# A nanobody against a lipoyl-binding domain

## The target surface

The nanobody covers a largely hydrophobic patch of β-strands and neighbouring loops, with acidic residues at its margins. The patch belongs to the target, a lipoyl-binding domain-containing protein from Leptospiraceae. All structures and effects on binding described here come from computer prediction, not laboratory measurement.

Target sequence: MKPKSGIFELITPDLGDTDKIELVHWNSKLGDSVSPGQEILELVTDKACFPMESPVKGKLTQIIKEKGSIVRKGDVLGILELFESE

Starting nanobody: QVQLQESGGGLVQAGGSLKLSCTASGLDISYYTLGWFRQIARKKREFVASINYNGSTINYLDSVKGRFIISRDDAKNTLYLQMNSLKPEDTAVYYCAAGWGLPALRTYLGYQYWGQGTQVTVSS

Computed backbone of the complex, before any changes:
Amino acid sequence: MKPKSGIFELITPDLGDTDKIELVHWNSKLGDSVSPGQEILELVTDKACFPMESPVKGKLTQIIKEKGSIVRKGDVLGILELFESE
Amino acid sequence: QVQLQESGGGLVQAGGSLKLSCTASGLDISYYTLGWFRQIARKKREFVASINYNGSTINYLDSVKGRFIISRDDAKNTLYLQMNSLKPEDTAVYYCAAGWGLPALRTYLGYQYWGQGTQVTVSS
Repeated sequence: MKPKSGIFELITPDLGDTDKIELVHWNSKLGDSVSPGQEILELVTDKACFPMESPVKGKLTQIIKEKGSIVRKGDVLGILELFESE
Repeated sequence: QVQLQESGGGLVQAGGSLKLSCTASGLDISYYTLGWFRQIARKKREFVASINYNGSTINYLDSVKGRFIISRDDAKNTLYLQMNSLKPEDTAVYYCAAGWGLPALRTYLGYQYWGQGTQVTVSS
């Protein structure tokens, strides 16, 4: 019996001395599979662009902050469901 | 509940060595970039070393290159910092950190989980 698959919350990291972090793009759509190292979204501040890579093999099952959203450190951006023996 | 817990700090004479450990609970470090930072009271945290999720990218603060070695043991869910040839200026509280999505960076940017710190004191 495989263990139940878990979830991974995509939490906005600390991106420095800025209150304005914009999620400018989701590279994956709801329901898409993703692999470790695959770029799944982009965050932008007034200083830089941060292409964020999936840390896991999984499926994008929720988008919580949509393209164009202003986000802050600690906000959940979306949820991955892990692909593995449960 | 994610927790990172440092250990292995202490008092050591200049030229000596210490090995710091950081054990994670509530999180599988194999998915994370890991880092060590240090802080002297009332100053900003200083980057020390980082290692990405698969160990392929390792960065060091220039002043610790050749003296400090970062490593990870994903089976034990533990990050290490071997500190050799210690100098009084290495005296600080050392913090471990974990972050997703970014490669091993030379700044605190991108880390979202932090330990409570362990004191390293190097006497002259």

Numbering runs sequentially along each chain and follows no antibody scheme.

The binder's CDR3 loop makes most of the starting contacts. Its Trp100 lies against the target's Phe8, Leu10, Ile11, Met52 and Pro55 and hydrogen-bonds to the backbone of Ile11. The rest of the loop runs past the target's Glu53, Phe50 and the stretch from Asp14 to Gly16. From CDR1, the binder's Tyr31 meets the target's Pro55 and Val56, and Tyr32 meets Phe8.

Each mutant carries one edit to the binder and is compared with the best design so far, which is initially the starting nanobody.

## Tyr32Met

The binder's Tyr32 rests against the target's Phe8, and the edit replaces its ring with a flexible chain. This is predicted to weaken binding greatly, so tyrosine stays. The mutant has no reliable docked position. Methionine is hydrophobic too, which suggests that Phe8 needs the flat face of an aromatic partner.

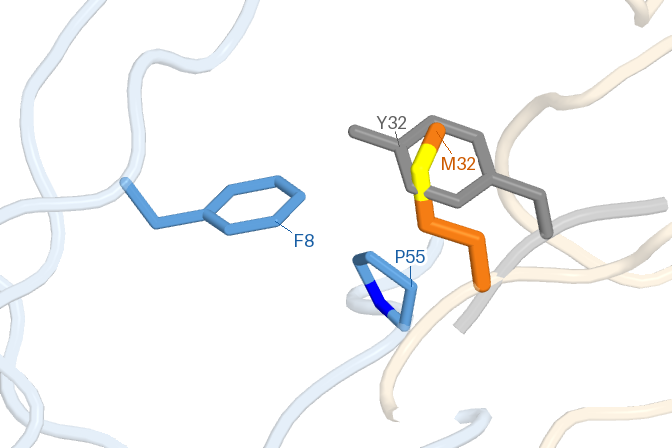
Tyr32Met near the target's Phe8 and Pro55, with the old side chain gray, the new one orange and target residues blue. In every panel, a dashed line is a polar contact in that particular model; the text follows the consensus of the predictions, so the two can differ.

## Gln112Leu

In CDR3, the polar Gln112 lies against the target's Ile11. With leucine here, predicted affinity is much higher, and this mutant becomes the best design so far.

Leu112 keeps the Ile11 contact and also reaches the target's Pro13. Both are nonpolar, so a hydrocarbon probably suits them better than an amide that must give up water. Elsewhere, the binder's Tyr31 gains the target's Phe8 and Leu82, and its Tyr53 gains Pro36.

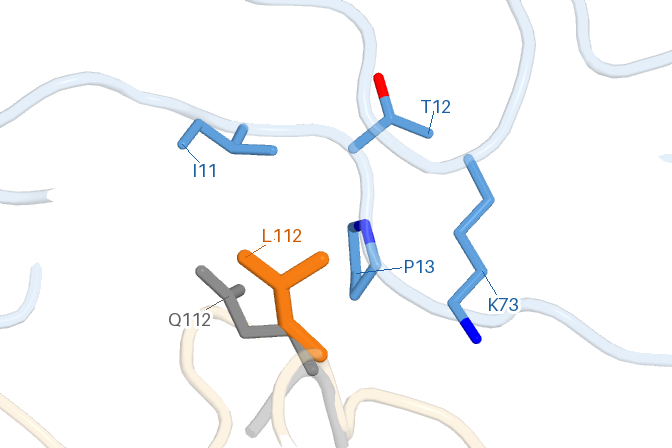
Gln112Leu with the target's Ile11, Thr12, Pro13 and Lys73.

## Gly101Asn

The binder's Gly101 forms a backbone-to-backbone hydrogen bond with the target's Glu53. Giving it an asparagine side chain is computed to be highly unfavorable, and the edit is dropped. No convincing complex emerges. The main chains probably approach too closely to admit a side chain, or the loop needs a bend that glycine adopts most easily.

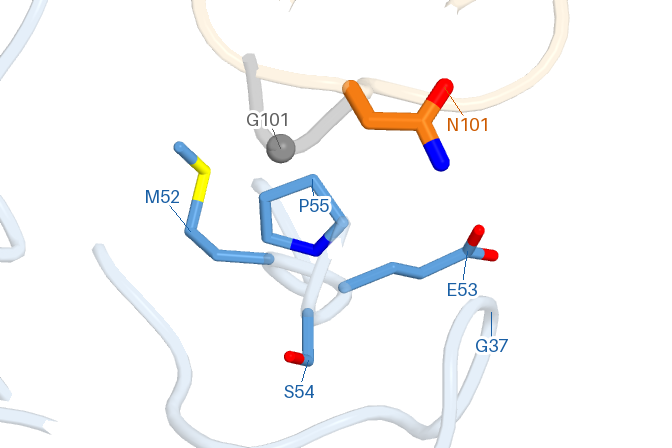
Gly101Asn, laid onto the earlier design's pose, near the target's Met52, Glu53 and Ser54.

## Tyr113Asn

Tyr113 of CDR3 only grazes the target's Ile11. The smaller asparagine comes out far behind in the prediction, so tyrosine is retained.

Asn113 has no lasting contact with the target. Farther off, the binder's Leu102 loses Phe50 and Met52, while its Pro103 trades Glu53 for Met52. These distant changes suggest that the tyrosine supports the shape of CDR3, so a residue can matter while hardly touching the target.

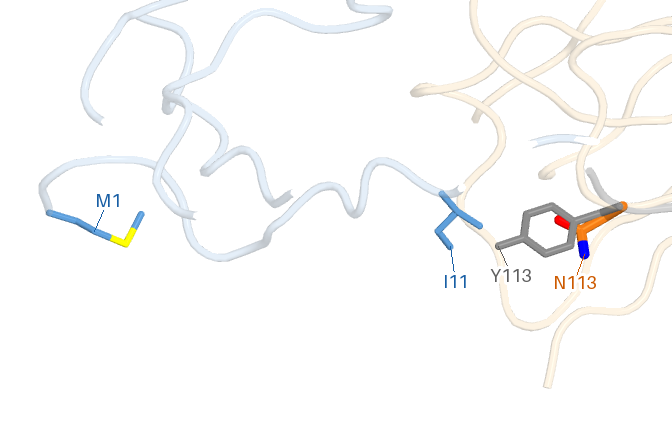
Tyr113Asn with the target's Met1 and Ile11.

## Tyr53Met

In CDR2, Tyr53 sits against the target's Pro36 and Pro55. The methionine mutant is markedly inferior by the score and is set aside.

Met53 holds only Pro55. The binder's Tyr31 also loses the target's Leu82, and its Pro103 loses Glu53. Methionine may offer too little to steady this edge, lacking both a broad ring and a hydrogen-bond donor.

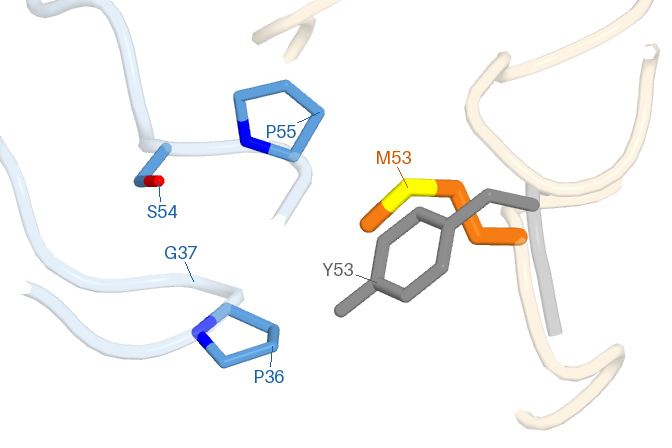
Tyr53Met with the target's Pro36, Gly37, Ser54 and Pro55.

## Leu102Phe

Leu102 of CDR3 nestles against the target's Phe50 and Met52. Enlarging it to phenylalanine is predicted to weaken binding, and leucine stays. The ring keeps both partners and adds the target's Leu15, so the contacts alone do not explain the loss. A rigid ring may simply fit less comfortably than a branched chain.

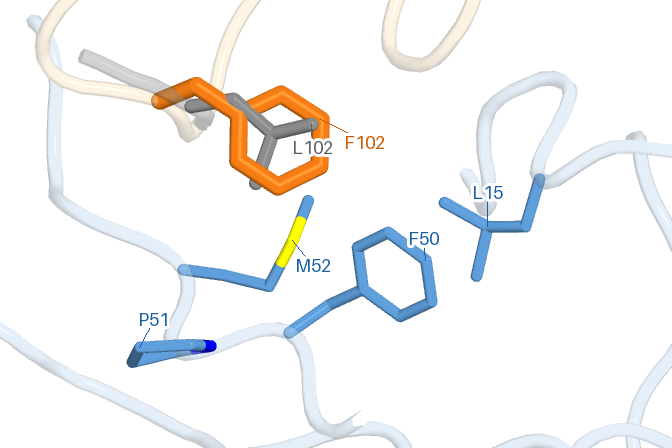
Leu102Phe with the target's Leu15, Phe50, Pro51 and Met52.

## Tyr111Met

The binder's Tyr111 engages the target through a main-chain hydrogen bond to the backbone of Asp14. Methionine comes out ahead in the prediction and joins Leu112 in the best design so far.

The hydrogen bond persists, while the binder's Trp100 loses the target's Pro55 and its Pro103 loses Glu53. Nothing in these contacts accounts for the gain, though methionine might let the loop settle more easily.

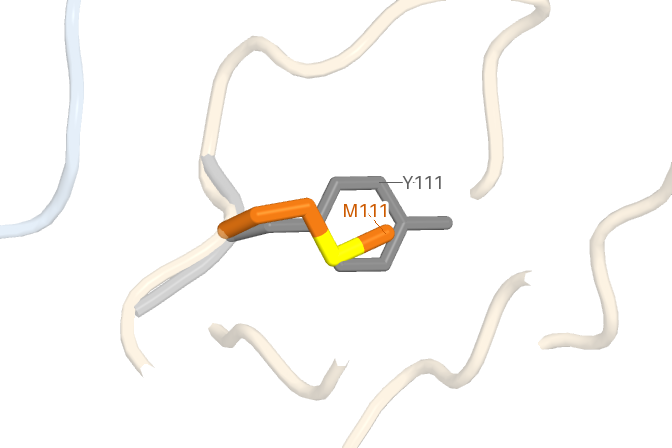
Tyr111Met, with no target residue close enough to be drawn.

## Tyr31Phe

The binder's Tyr31 now touches the target's Phe8, Val56 and Leu82. Removing its hydroxyl leaves predicted affinity about the same, and the edit is not carried forward. Phe31 keeps the same nonpolar partners, so the hydroxyl appears to contribute little.

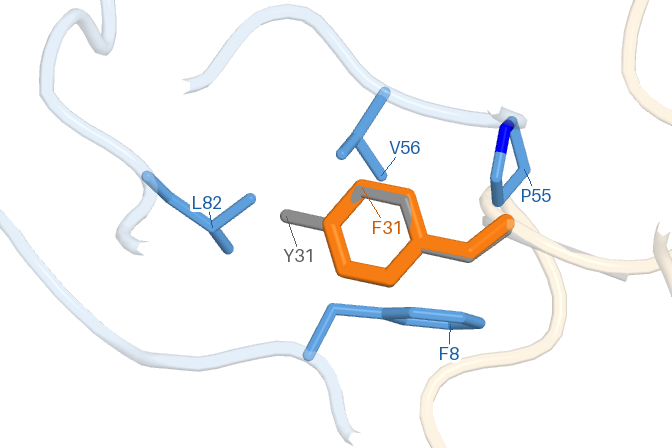
Tyr31Phe with the target's Phe8, Pro55, Val56 and Leu82.

## Tyr108His

Tyr108 of CDR3 lies over the target's Asp14 and Gly16. The histidine mutant is roughly level by the score, so tyrosine remains. His108 touches only Asp14, which suggests that covering Gly16 is worth little.

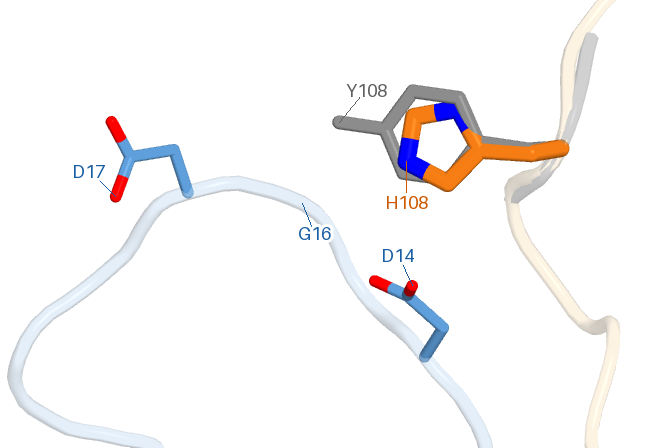
Tyr108His with the target's Asp14, Gly16 and Asp17.

## Leu112Asp

The binder's Leu112 covers the target's Ile11 and Pro13, and aspartate brings a negative charge at similar size. Predicted affinity is far lower, and leucine is kept. The mutant cannot be placed on the target with confidence. Burying a carboxylate against nonpolar residues is probably costly, and the target's nearby Asp14 may repel it.

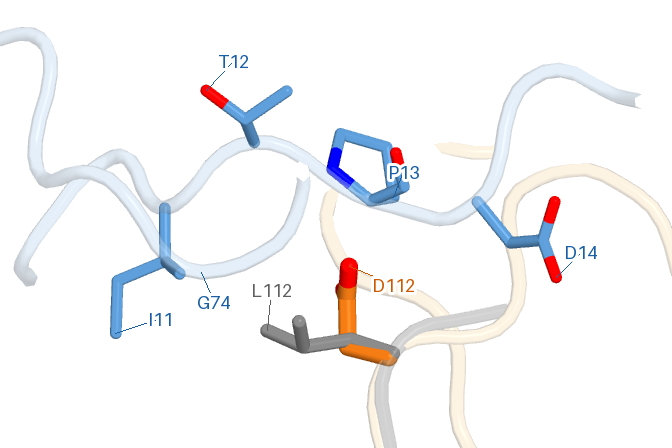
Leu112Asp, laid onto the earlier design's pose, near the target's Ile11, Pro13 and Asp14.

## Tyr31Glu

This edit puts an acid where the binder's Tyr31 meets the target's Phe8, Val56 and Leu82. It is computed to be strongly unfavorable and is discarded. The binding arrangement becomes uncertain, probably because this hydrophobic cluster cannot compensate a charge for the water it loses.

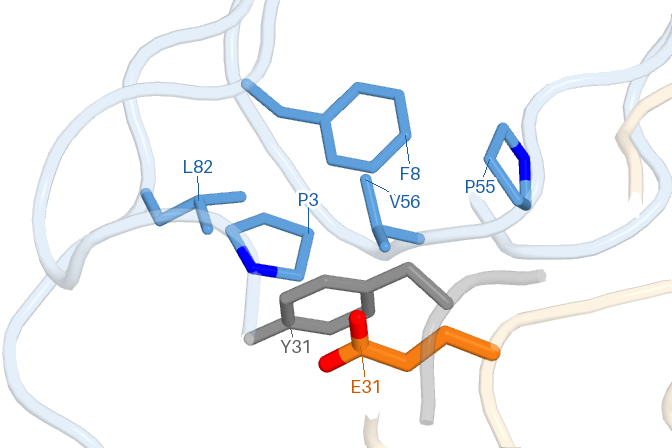
Tyr31Glu with the target's Pro3, Phe8, Val56 and Leu82.

## Tyr31Leu

Here an aliphatic side chain replaces the binder's Tyr31 against the target's Phe8, Val56 and Leu82. The prediction is essentially a tie, and tyrosine stays. Leu31 keeps Phe8 and Val56 but falls short of Leu82. Taken with phenylalanine and glutamate, this implies that the site needs hydrophobic character, with or without a ring.

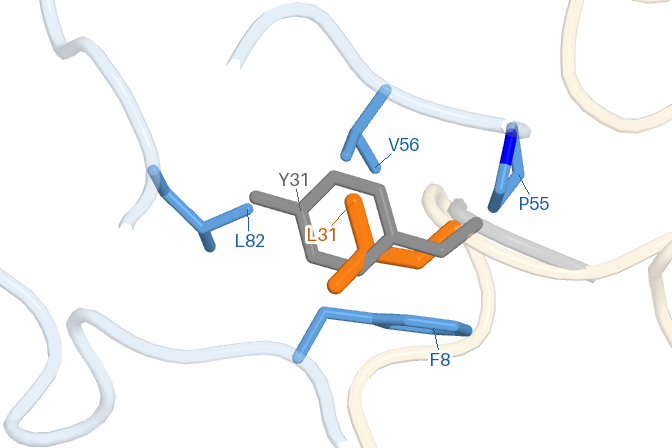
Tyr31Leu with the target's Phe8, Pro55, Val56 and Leu82.

## Tyr108Arg

Arginine brings a positive charge to where the binder's Tyr108 touches the target's Asp14 and Gly16. Predicted binding is about unchanged, so the edit is not adopted.

Arg108 lies against Asp14 and forms salt bridges with it and Asp17, while the binder's Asp28 picks up the target's Lys2. Salt bridges at an exposed rim compete with water, which may be why they bring no net gain.

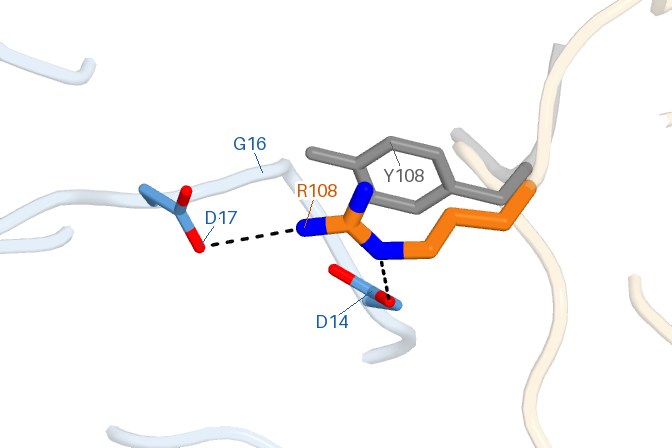
Tyr108Arg with the target's Asp14, Gly16 and Asp17.

## Tyr53Arg

In the best design so far, the binder's Tyr53 rests on the target's Pro36. An arginine here is computed to be about neutral, and tyrosine is retained.

Arg53 lies along the target's Pro55 and hydrogen-bonds to its backbone, and the binder's Trp100 regains Pro55. The new bond may offset the loss of Pro36, something methionine's side chain could not do.

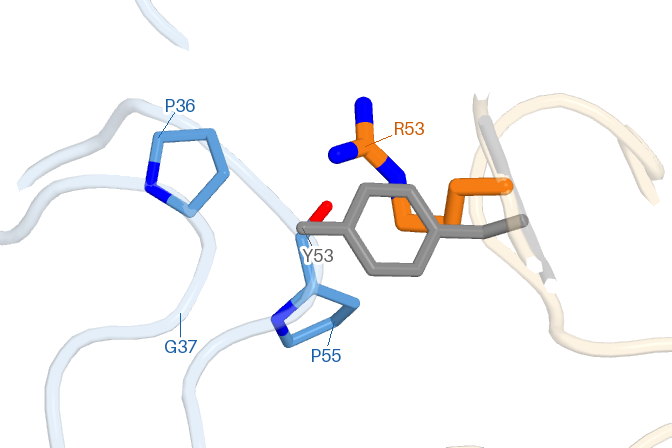
Tyr53Arg with the target's Pro36, Gly37 and Pro55.

## Gly101Glu

Glutamate replaces the binder's Gly101, whose backbone pairs with that of the target's Glu53. The mutant falls far behind in the prediction, and glycine stays. As with asparagine, no dependable complex forms. The shared problem is probably having a side chain at all, and repulsion from Glu53 may add to it.

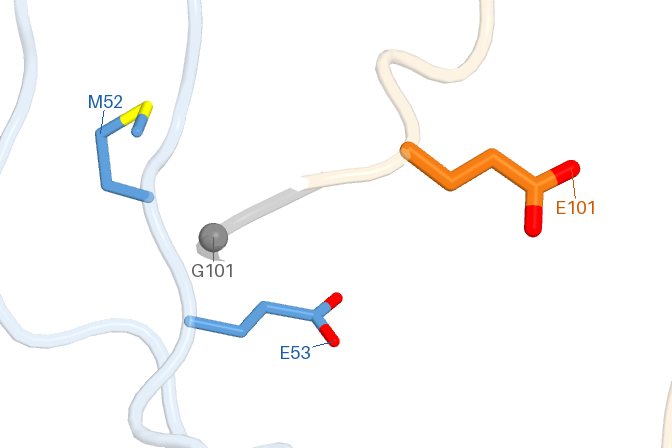
Gly101Glu, laid onto the earlier design's pose, near the target's Met52 and Glu53.

## Tyr32Phe

This edit removes the hydroxyl from the binder's Tyr32, which leans on the target's Phe8. Predicted affinity hardly moves, and the edit is not kept. Phe32 preserves the contact. Set beside the methionine mutant, this points to the ring as the useful part.

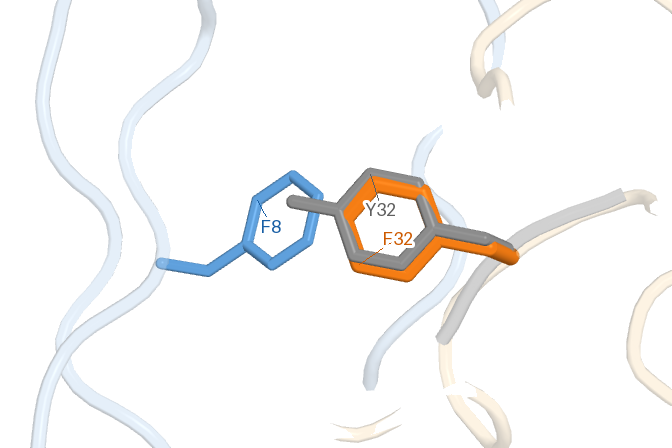
Tyr32Phe with the target's Phe8.

## The final design

The best design overall is Tyr111Met/Gln112Leu. It is far superior to the starting nanobody by the score, and its interface is predicted with confidence.

Final sequence: QVQLQESGGGLVQAGGSLKLSCTASGLDISYYTLGWFRQIARKKREFVASINYNGSTINYLDSVKGRFIISRDDAKNTLYLQMNSLKPEDTAVYYCAAGWGLPALRTYLGMLYWGQGTQVTVSS

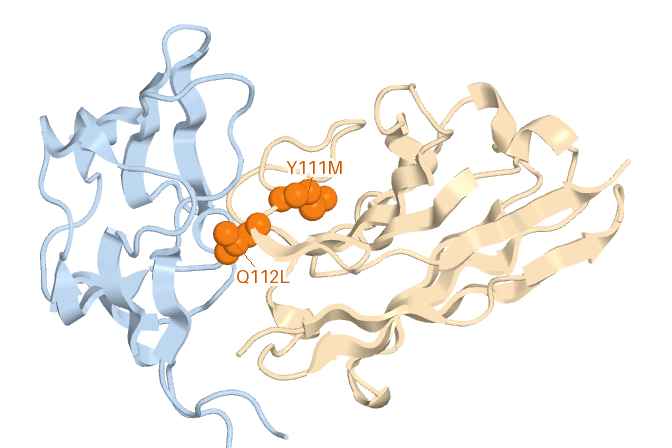
The final complex, with the target pale blue, the binder pale orange and the side chains of Met111 and Leu112 as orange spheres.

## What this target wants

The predictions favor hydrophobic coverage anchored by backbone hydrogen bonds. The binder's Trp100, never edited, sits centrally against the target's Phe8, Leu10, Ile11 and Met52. Binder residues 101, 110 and 111 pair their main chain with the target's Glu53 or Asp14, and position 101 favors glycine.

Around this core, the predictions favor leucine at binder position 112 against Ile11 and Pro13, and leucine over phenylalanine at 102 against Phe50 and Met52. Facing the target's Phe8, position 32 prefers an aromatic ring, while 31 accepts tyrosine, phenylalanine or leucine. Methionine at 111 and tyrosine at 113 are also favored, perhaps for shaping the loop.

The edges allow more choice: binder position 108 takes tyrosine, histidine or arginine, and 53 takes tyrosine or arginine. The predictions argue against acids at 31 and 112, side chains at 101, methionine at 32 or 53, and shrinking Tyr113 to asparagine.